Q: The target is a bacterial four helix bundle protein: MLRTYQDLKVWQKAYALCLRVYKVTRIFPAEERYGLTSQMRRAAISIPCNIAEGYGRKTRKEYVQALYIAYGFNCVLETHVLWAVYLGYIASEGMKGLEEEIREVERMLKGLISSLESKE

The starting nanobody, numbered sequentially, is: QVQLVETGGGLVQPGGSLRLSCTASGFTSSSSMEYWVRQAPGKGLEWLSEIVPALGLTSYADSVKGRFTISRDNAKNTLYLQMNSLQPDDTAVYFCAKQVFGPGPGSEDKEYWGQGTQVTVSS

Co-folded model of the target and the binder:
């Protein structure tokens, strides 16, 4: 039974992904504090925030729009993870877990969007 | 019309405690990050701690981990920094800041700062 956006599985996964990004970026070099660290955390935060905002919208169309914005941030986060691995900030094994979590959020966003669009 | 106002600074003895407050007004965005920074005399800015108001996620610089605690009262739009076991080298002007995220991945963020509050740790 859904009572709030926090009951949405996709929101819960996006929240967990944020926690993972904060943990991973904690050890990034200090010079990245206002660079890649900031950008990765911004993208990660924006995913569950846009899901929550969309859940509160009046119309299904507005809800879908917010979910597409969350999807965009999820794609941006994946790009940041690839860059962090290239720069040596994230080990190859750490990348694997992050990519799996990102893909899970992607699949869940696509599924939710598809479900909402099929009901119109 | 957006405003951040710090309070709670002052003079405290070594080993003492102080709680800083930062009250936000005029903000309407839900996507943001709030944080504390300090500037000791003759030094650059040092990031201390941050919180994501919507999610409650926090992070700390190693220099203050275990002694400082960031928290937020969302109903009052007030950010706090509880500072314990203060030492003379914690003497600085402390600023709260809020980074409001733009609406999409390519948008600019807006960053707002309070005026700063002086914390002095001295015998």
């Amino acid at each position: 039974m859904l009572r709030t956006y926090q009951d949405l599985k996709v929101w819960q996964k996006a929240y967990a992904l944020c926690l993972r990004v904060y943990k991973v970026t904690r050890i990034f070099p200090a010079e990245e504090r206002y660079g890649l660290t900031s950008q990765m955390r911004r993208a990660a935060i924006s995913i569950p925030c846009n899901i929550a905002e969309g859940y509160g919208r009046k119309t299904r169309k507005e809800y879908v729009q917010a979910l597409y914005i969350a999807y965009g941030f999820n794609c941006v986060l994946e790009t940041h993870v690839l860059w962090a691995v290239y720069l040596g900030y994230i080990a190859s094994e750490g990348m694997k877990g992050l990519e799996e979590e990102i893909r899970e959020v992607e699949r869940m966003l696509k599924g939710l969007i598809s479900s909402l669009e099929s009901k119109e | 019309q957006v405003q951040l106002v710090e309070t709670g600074g002052g003079l405290v003895q070594p080993g003492g405690s102080l709680r800083l407050s930062c009250t936000a007004s005029g903000f309407t965005s839900s996507s943001s990050m709030e944080y504390w920074v300090r500037q000791a005399p003759g030094k650059g800015l040092e990031w201390l701690s941050e919180i994501v108001p919507a999610l409650g996620l926090t992070s700390y610089a190693d220099s203050v981990k275990g002694r400082f605690t960031i928290s937020r009262d969302n109903a009052k739009n007030t950010l706090y920094l509880q500072m314990n076991s203060l030492q003379p080298d914690d003497t600085a002007v402390y600023f709260c800041a809020k980074q409001v995220f733009g609406p999409g991945p390519g948008s600019e963020d807006k960053e707002y700062w309070g005026q700063g509050t002086q914390v002095t740790v001295s015998s």

A: All structures and effects on binding here are computed by a model rather than measured.

Q: The first step is L55V, in the binder's CDR2. What happens?

A: The swap is predicted to weaken binding. L55 rests against target Y15 and P48, with a backbone hydrogen bond to Y15. With valine, the binder cannot be placed reliably, so its contacts are unknown. A shorter side chain may fall short of this hydrophobic patch. The starting design remains the parent, the best so far and the basis for the next swap.

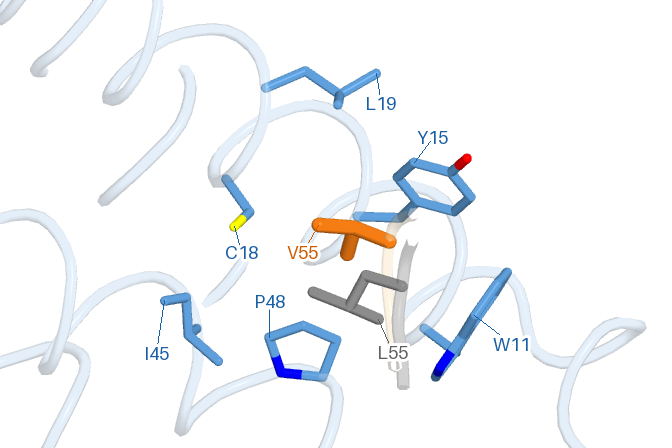
L55V, with the old side chain in gray, the new one in orange and target residues, including Y15, I45 and P48, in blue. The close-ups each come from a single predicted structure, whose polar contacts are dashed; the discussion ignores those that don't recur across predictions.

Q: What about G104A, in CDR3?

A: Predicted binding is about the same, so the parent stays. Glycine's backbone hydrogen bond to target R42 disappears, and alanine only grazes R42 and F73. That bond appears to be dispensable.

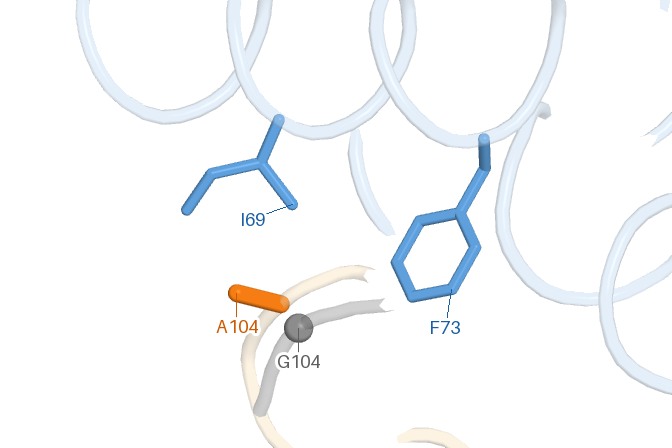
G104A beside target I69 and F73.

Q: How does S31L, in CDR1, fare?

A: This variant is predicted to bind much more weakly and is dropped. Serine only brushes target C49, and with leucine no dependable binding arrangement emerges. So faint a contact hardly explains the loss, though the site may be unable to accommodate a bulky hydrophobic group.

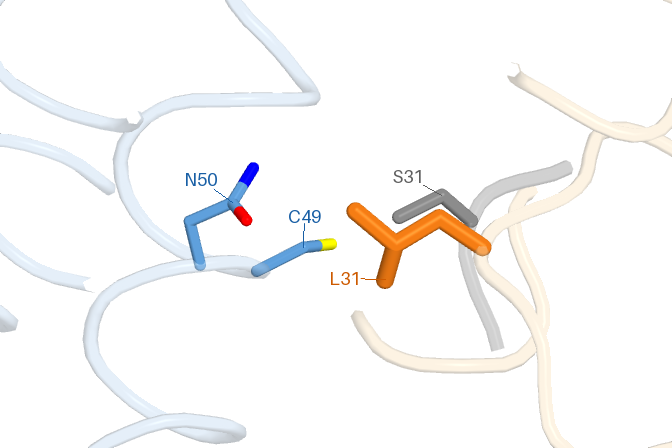
S31L near target C49 and N50.

Q: And D109G, in CDR3?

A: It is predicted to weaken binding greatly. D109 lies against target R42 and forms a salt bridge with it. Glycine offers neither a side chain nor a charge, and the binder's placement becomes uncertain. The charge pair probably matters, although extra loop flexibility could also hurt. D109 stays.

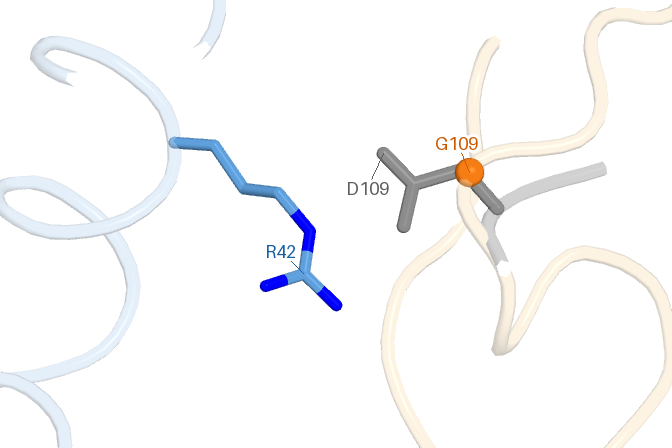
D109G with target R42, the variant overlaid on the parent's pose.

Q: What does G102I do in the same loop?

A: Much weaker binding is predicted, so glycine is retained. G102 makes only glancing contact with target R42, and the isoleucine variant has no trustworthy modelled position. Glycine fits tight spaces and allows backbone angles that other residues resist, and the loop may need either property here.

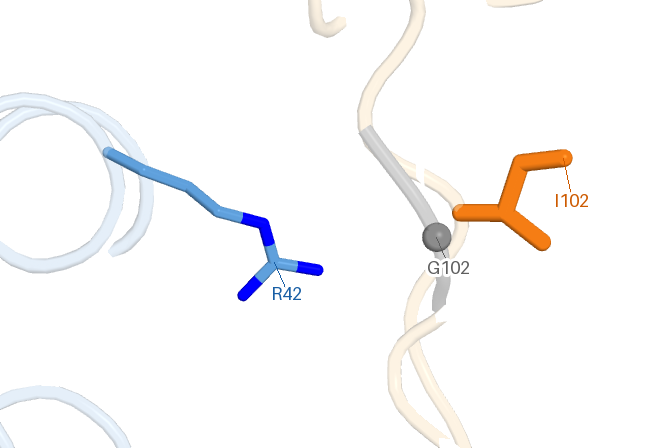
G102I superimposed on the parent's pose, with target R42.

Q: Back in CDR2, what comes of L55I?

A: The variant is predicted to bind more weakly, and the parent is unchanged. Leucine's contacts with target Y15 and P48 give way to an uncertain complex. Isoleucine is the same size as leucine, so lost bulk cannot explain both swaps at this position. Valine and isoleucine both branch right next to the backbone, which suggests that the patch prefers leucine's shape.

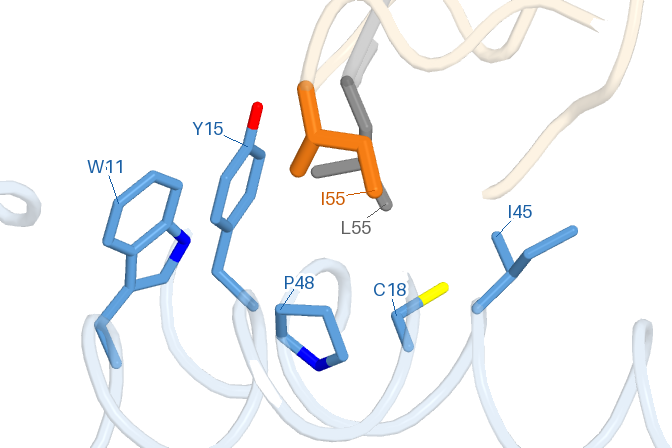
L55I among target W11, Y15, C18, I45 and P48.

Q: How does G104Q, in CDR3, compare with the parent?

A: It leaves predicted binding essentially unchanged and is not carried forward. Glutamine leans on target I69, while the backbone hydrogen bond to R42 is lost. Taken with alanine, this suggests that the position has room for a side chain but gains little from either.

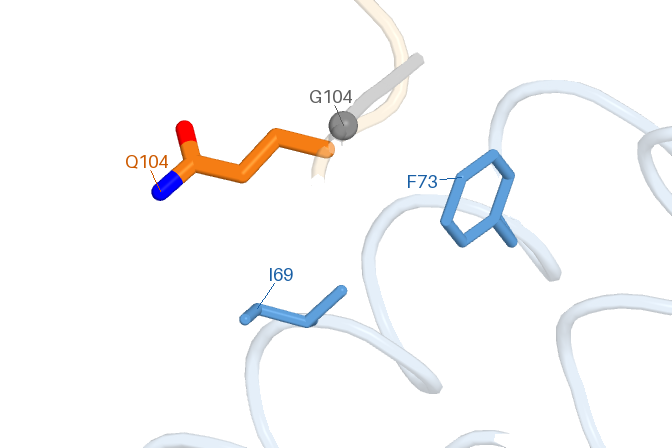
G104Q alongside target I69 and F73.

Q: The next step is M33I, in the binder's CDR1. What is the result?

A: This swap is predicted to strengthen binding, and the variant becomes the parent. Methionine only skims target Y22, whereas isoleucine settles against target I45. Elsewhere, binder Y60 gains a backbone hydrogen bond to target R26. The stiffer, branched side chain plausibly extends the hydrophobic cluster that binder V52 and F101 already form around I45.

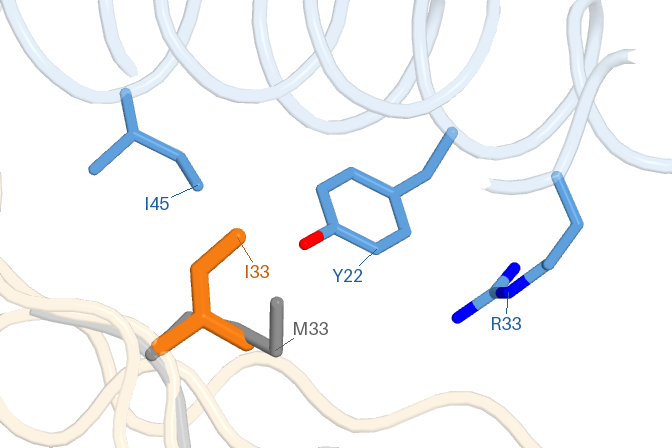
Binder swap M33I with target Y22, R33 and I45.

Q: What about Q99E, in CDR3?

A: It is predicted to weaken binding sharply, so Q99 stays. Glutamine has a marginal contact with target S38, while glutamate makes a salt bridge with R42. That looks favorable, and the contacts do not explain the outcome. One possibility is that partly burying another acid near the arginine that binder D109 engages costs more than the bridge returns.

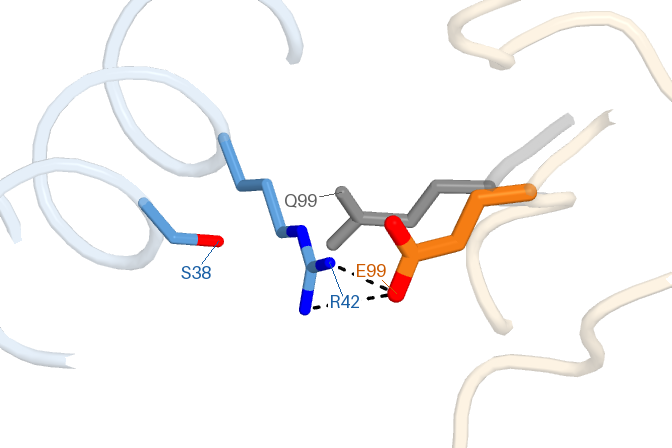
Q99E next to target S38 and R42.

Q: What follows from E50W, in CDR2?

A: The variant is predicted to bind far more weakly and is set aside. E50 forms salt bridges with target R33 and R41, and both touches and hydrogen bonds to Y22. With tryptophan, the complex cannot be modelled with confidence. A large neutral ring cannot replace those charge pairs and may also crowd the site.

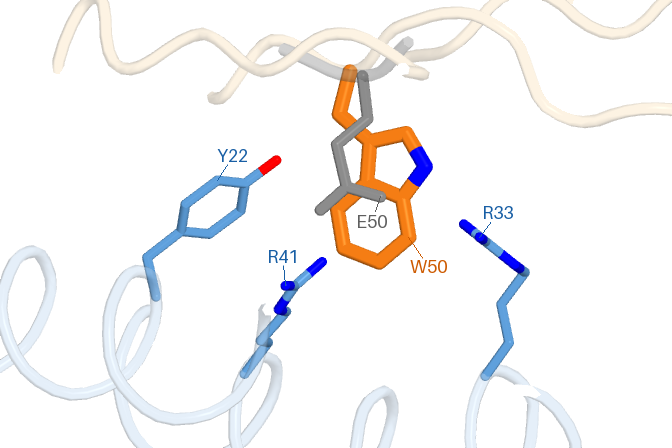
E50W facing target Y22, R33 and R41.

Q: And S31D, in CDR1?

A: This one is predicted to bind more tightly, so D31 joins I33 in the parent. Serine by now sits against target C49, and aspartate does the same, leaving the gain unexplained by contacts. Given the leucine result, a small polar residue seems to suit the spot, and a negative charge may complement this arginine-rich face from a distance.

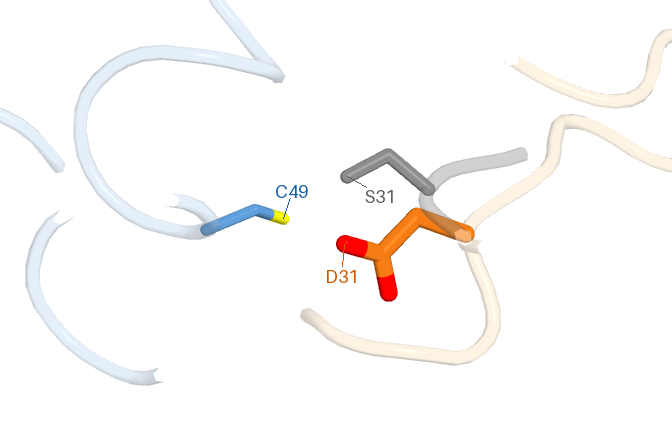
S31D beside target C49.

Q: How does I33L, also in CDR1, turn out?

A: There is no appreciable change in predicted binding, and I33 is kept. Isoleucine's close contact with target I45 becomes a light touch of leucine on Y22 and I45. Since this costs so little, snug packing against I45 may not be the whole reason isoleucine improves on methionine.

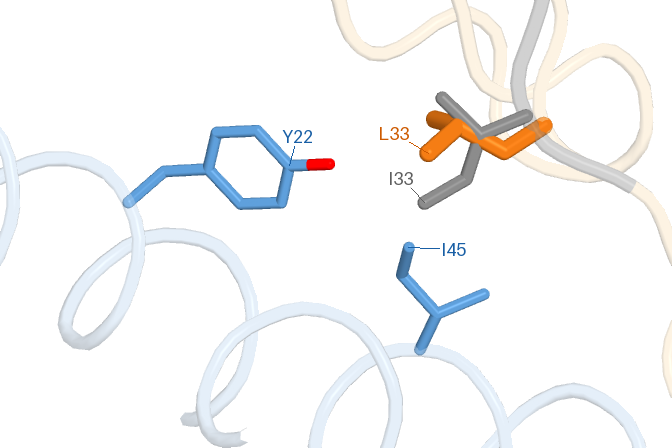
I33L near target Y22 and I45.

Q: What does S59D do in CDR2?

A: It is predicted to strengthen binding and is carried into the parent. Aspartate preserves serine's contact with target Y22 and adds salt bridges to R26 and R41. The likely benefit is a negative charge within reach of these arginines, on a side chain small enough to keep the existing fit.

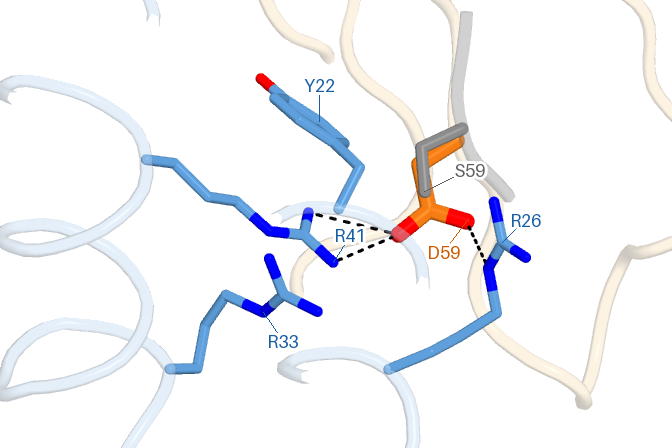
S59D with target Y22, R26, R33 and R41.

Q: What happens with G102D, in CDR3?

A: Binding is predicted to weaken substantially, so the swap is discarded. In the current parent, G102 has a backbone hydrogen bond to target R42. Aspartate scarcely reaches R42, and binder P105 loses its contact with target F73. With both a hydrophobic and an acidic replacement faring badly, the loop's shape probably depends on glycine.

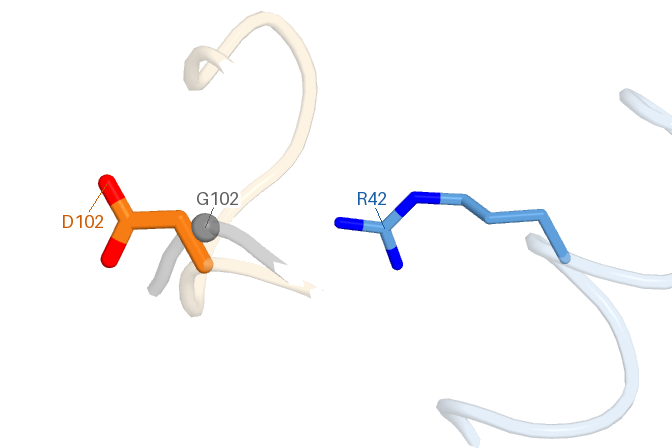
G102D next to target R42.

Q: And E50S, in CDR2?

A: The variant is predicted to bind much more weakly, and E50 stays. Glutamate's links to target Y22, R33 and R41 vanish, and serine finds no lasting partner. Binder D59 picks up a salt bridge to target R33, apparently too little to compensate, while binder G102 loses its backbone bond to R42. Large and small neutral replacements both suffer, pointing to a need for glutamate's charge and reach.

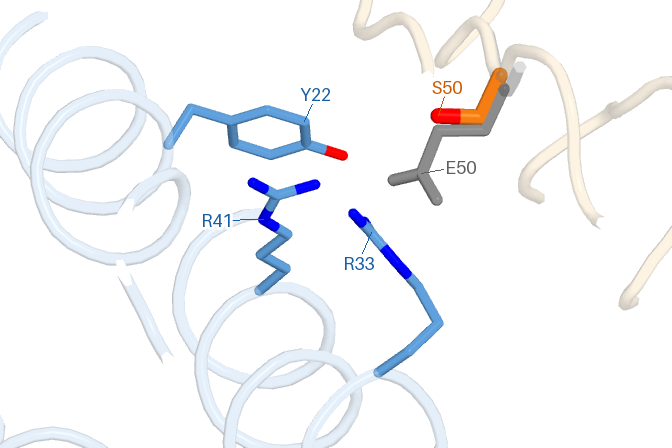
E50S among target Y22, R33 and R41.

Q: What does I33L do in CDR1, now that the parent carries D59?

A: Predicted binding again holds about level, and the parent keeps isoleucine. As before, firm contact with target I45 gives way to slight contact with Y22 and I45. The position seems to accept either branched hydrophobic residue.

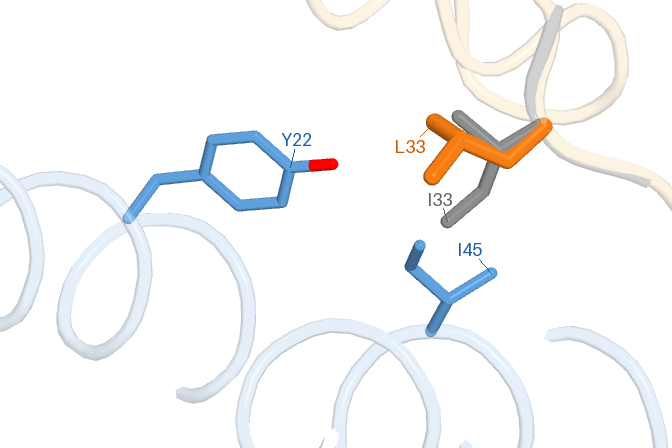
I33L shown with target Y22 and I45.

Q: Which design is best overall?

A: The one carrying S31D+M33I+S59D, which is predicted to bind far more tightly than the start and has a confidently modelled interface.

Its sequence is: QVQLVETGGGLVQPGGSLRLSCTASGFTSSDSIEYWVRQAPGKGLEWLSEIVPALGLTDYADSVKGRFTISRDNAKNTLYLQMNSLQPDDTAVYFCAKQVFGPGPGSEDKEYWGQGTQVTVSS

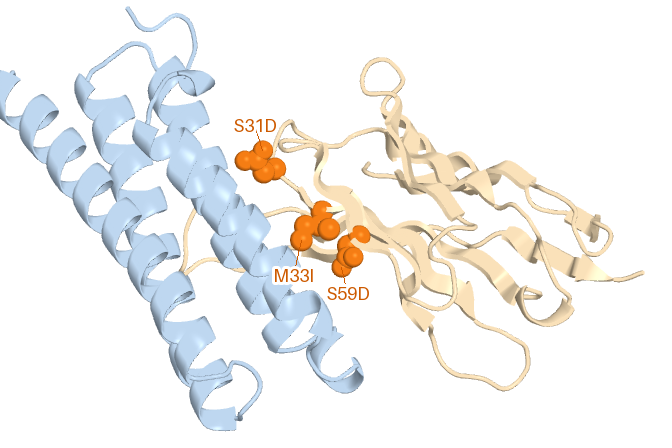
The whole final complex, with the target in pale blue, the binder in pale orange and the side chains of S31D+M33I+S59D as orange spheres.

Q: What does this target want from a binder?

A: The predictions favor well-placed acids facing its arginines. Binder E50 pairs with target R33 and R41 and hydrogen bonds to Y22, binder D59 pairs with R26 and R41, and binder D109 pairs with R42.

They also favor hydrophobic side chains shaped to its helices, notably leucine at binder position 55, against target Y15, I45, P48 and C49, and isoleucine or leucine at binder position 33, near I45. Binder W47, V52, L57, F101 and P105 add packing, though no swap tests them. Binder position 31 does best with aspartate among the residues tried, position 102 with glycine, and position 104 tolerates alanine or glutamine.

On the binder, the predictions argue against removing the acid at 50 or 109, branching next to the backbone at 55, a bulky hydrophobic residue at 31, and replacing G102. Nor do they reward negative charge everywhere: acids at 99 and 102 are predicted to weaken binding greatly, even though the one at 99 forms a salt bridge.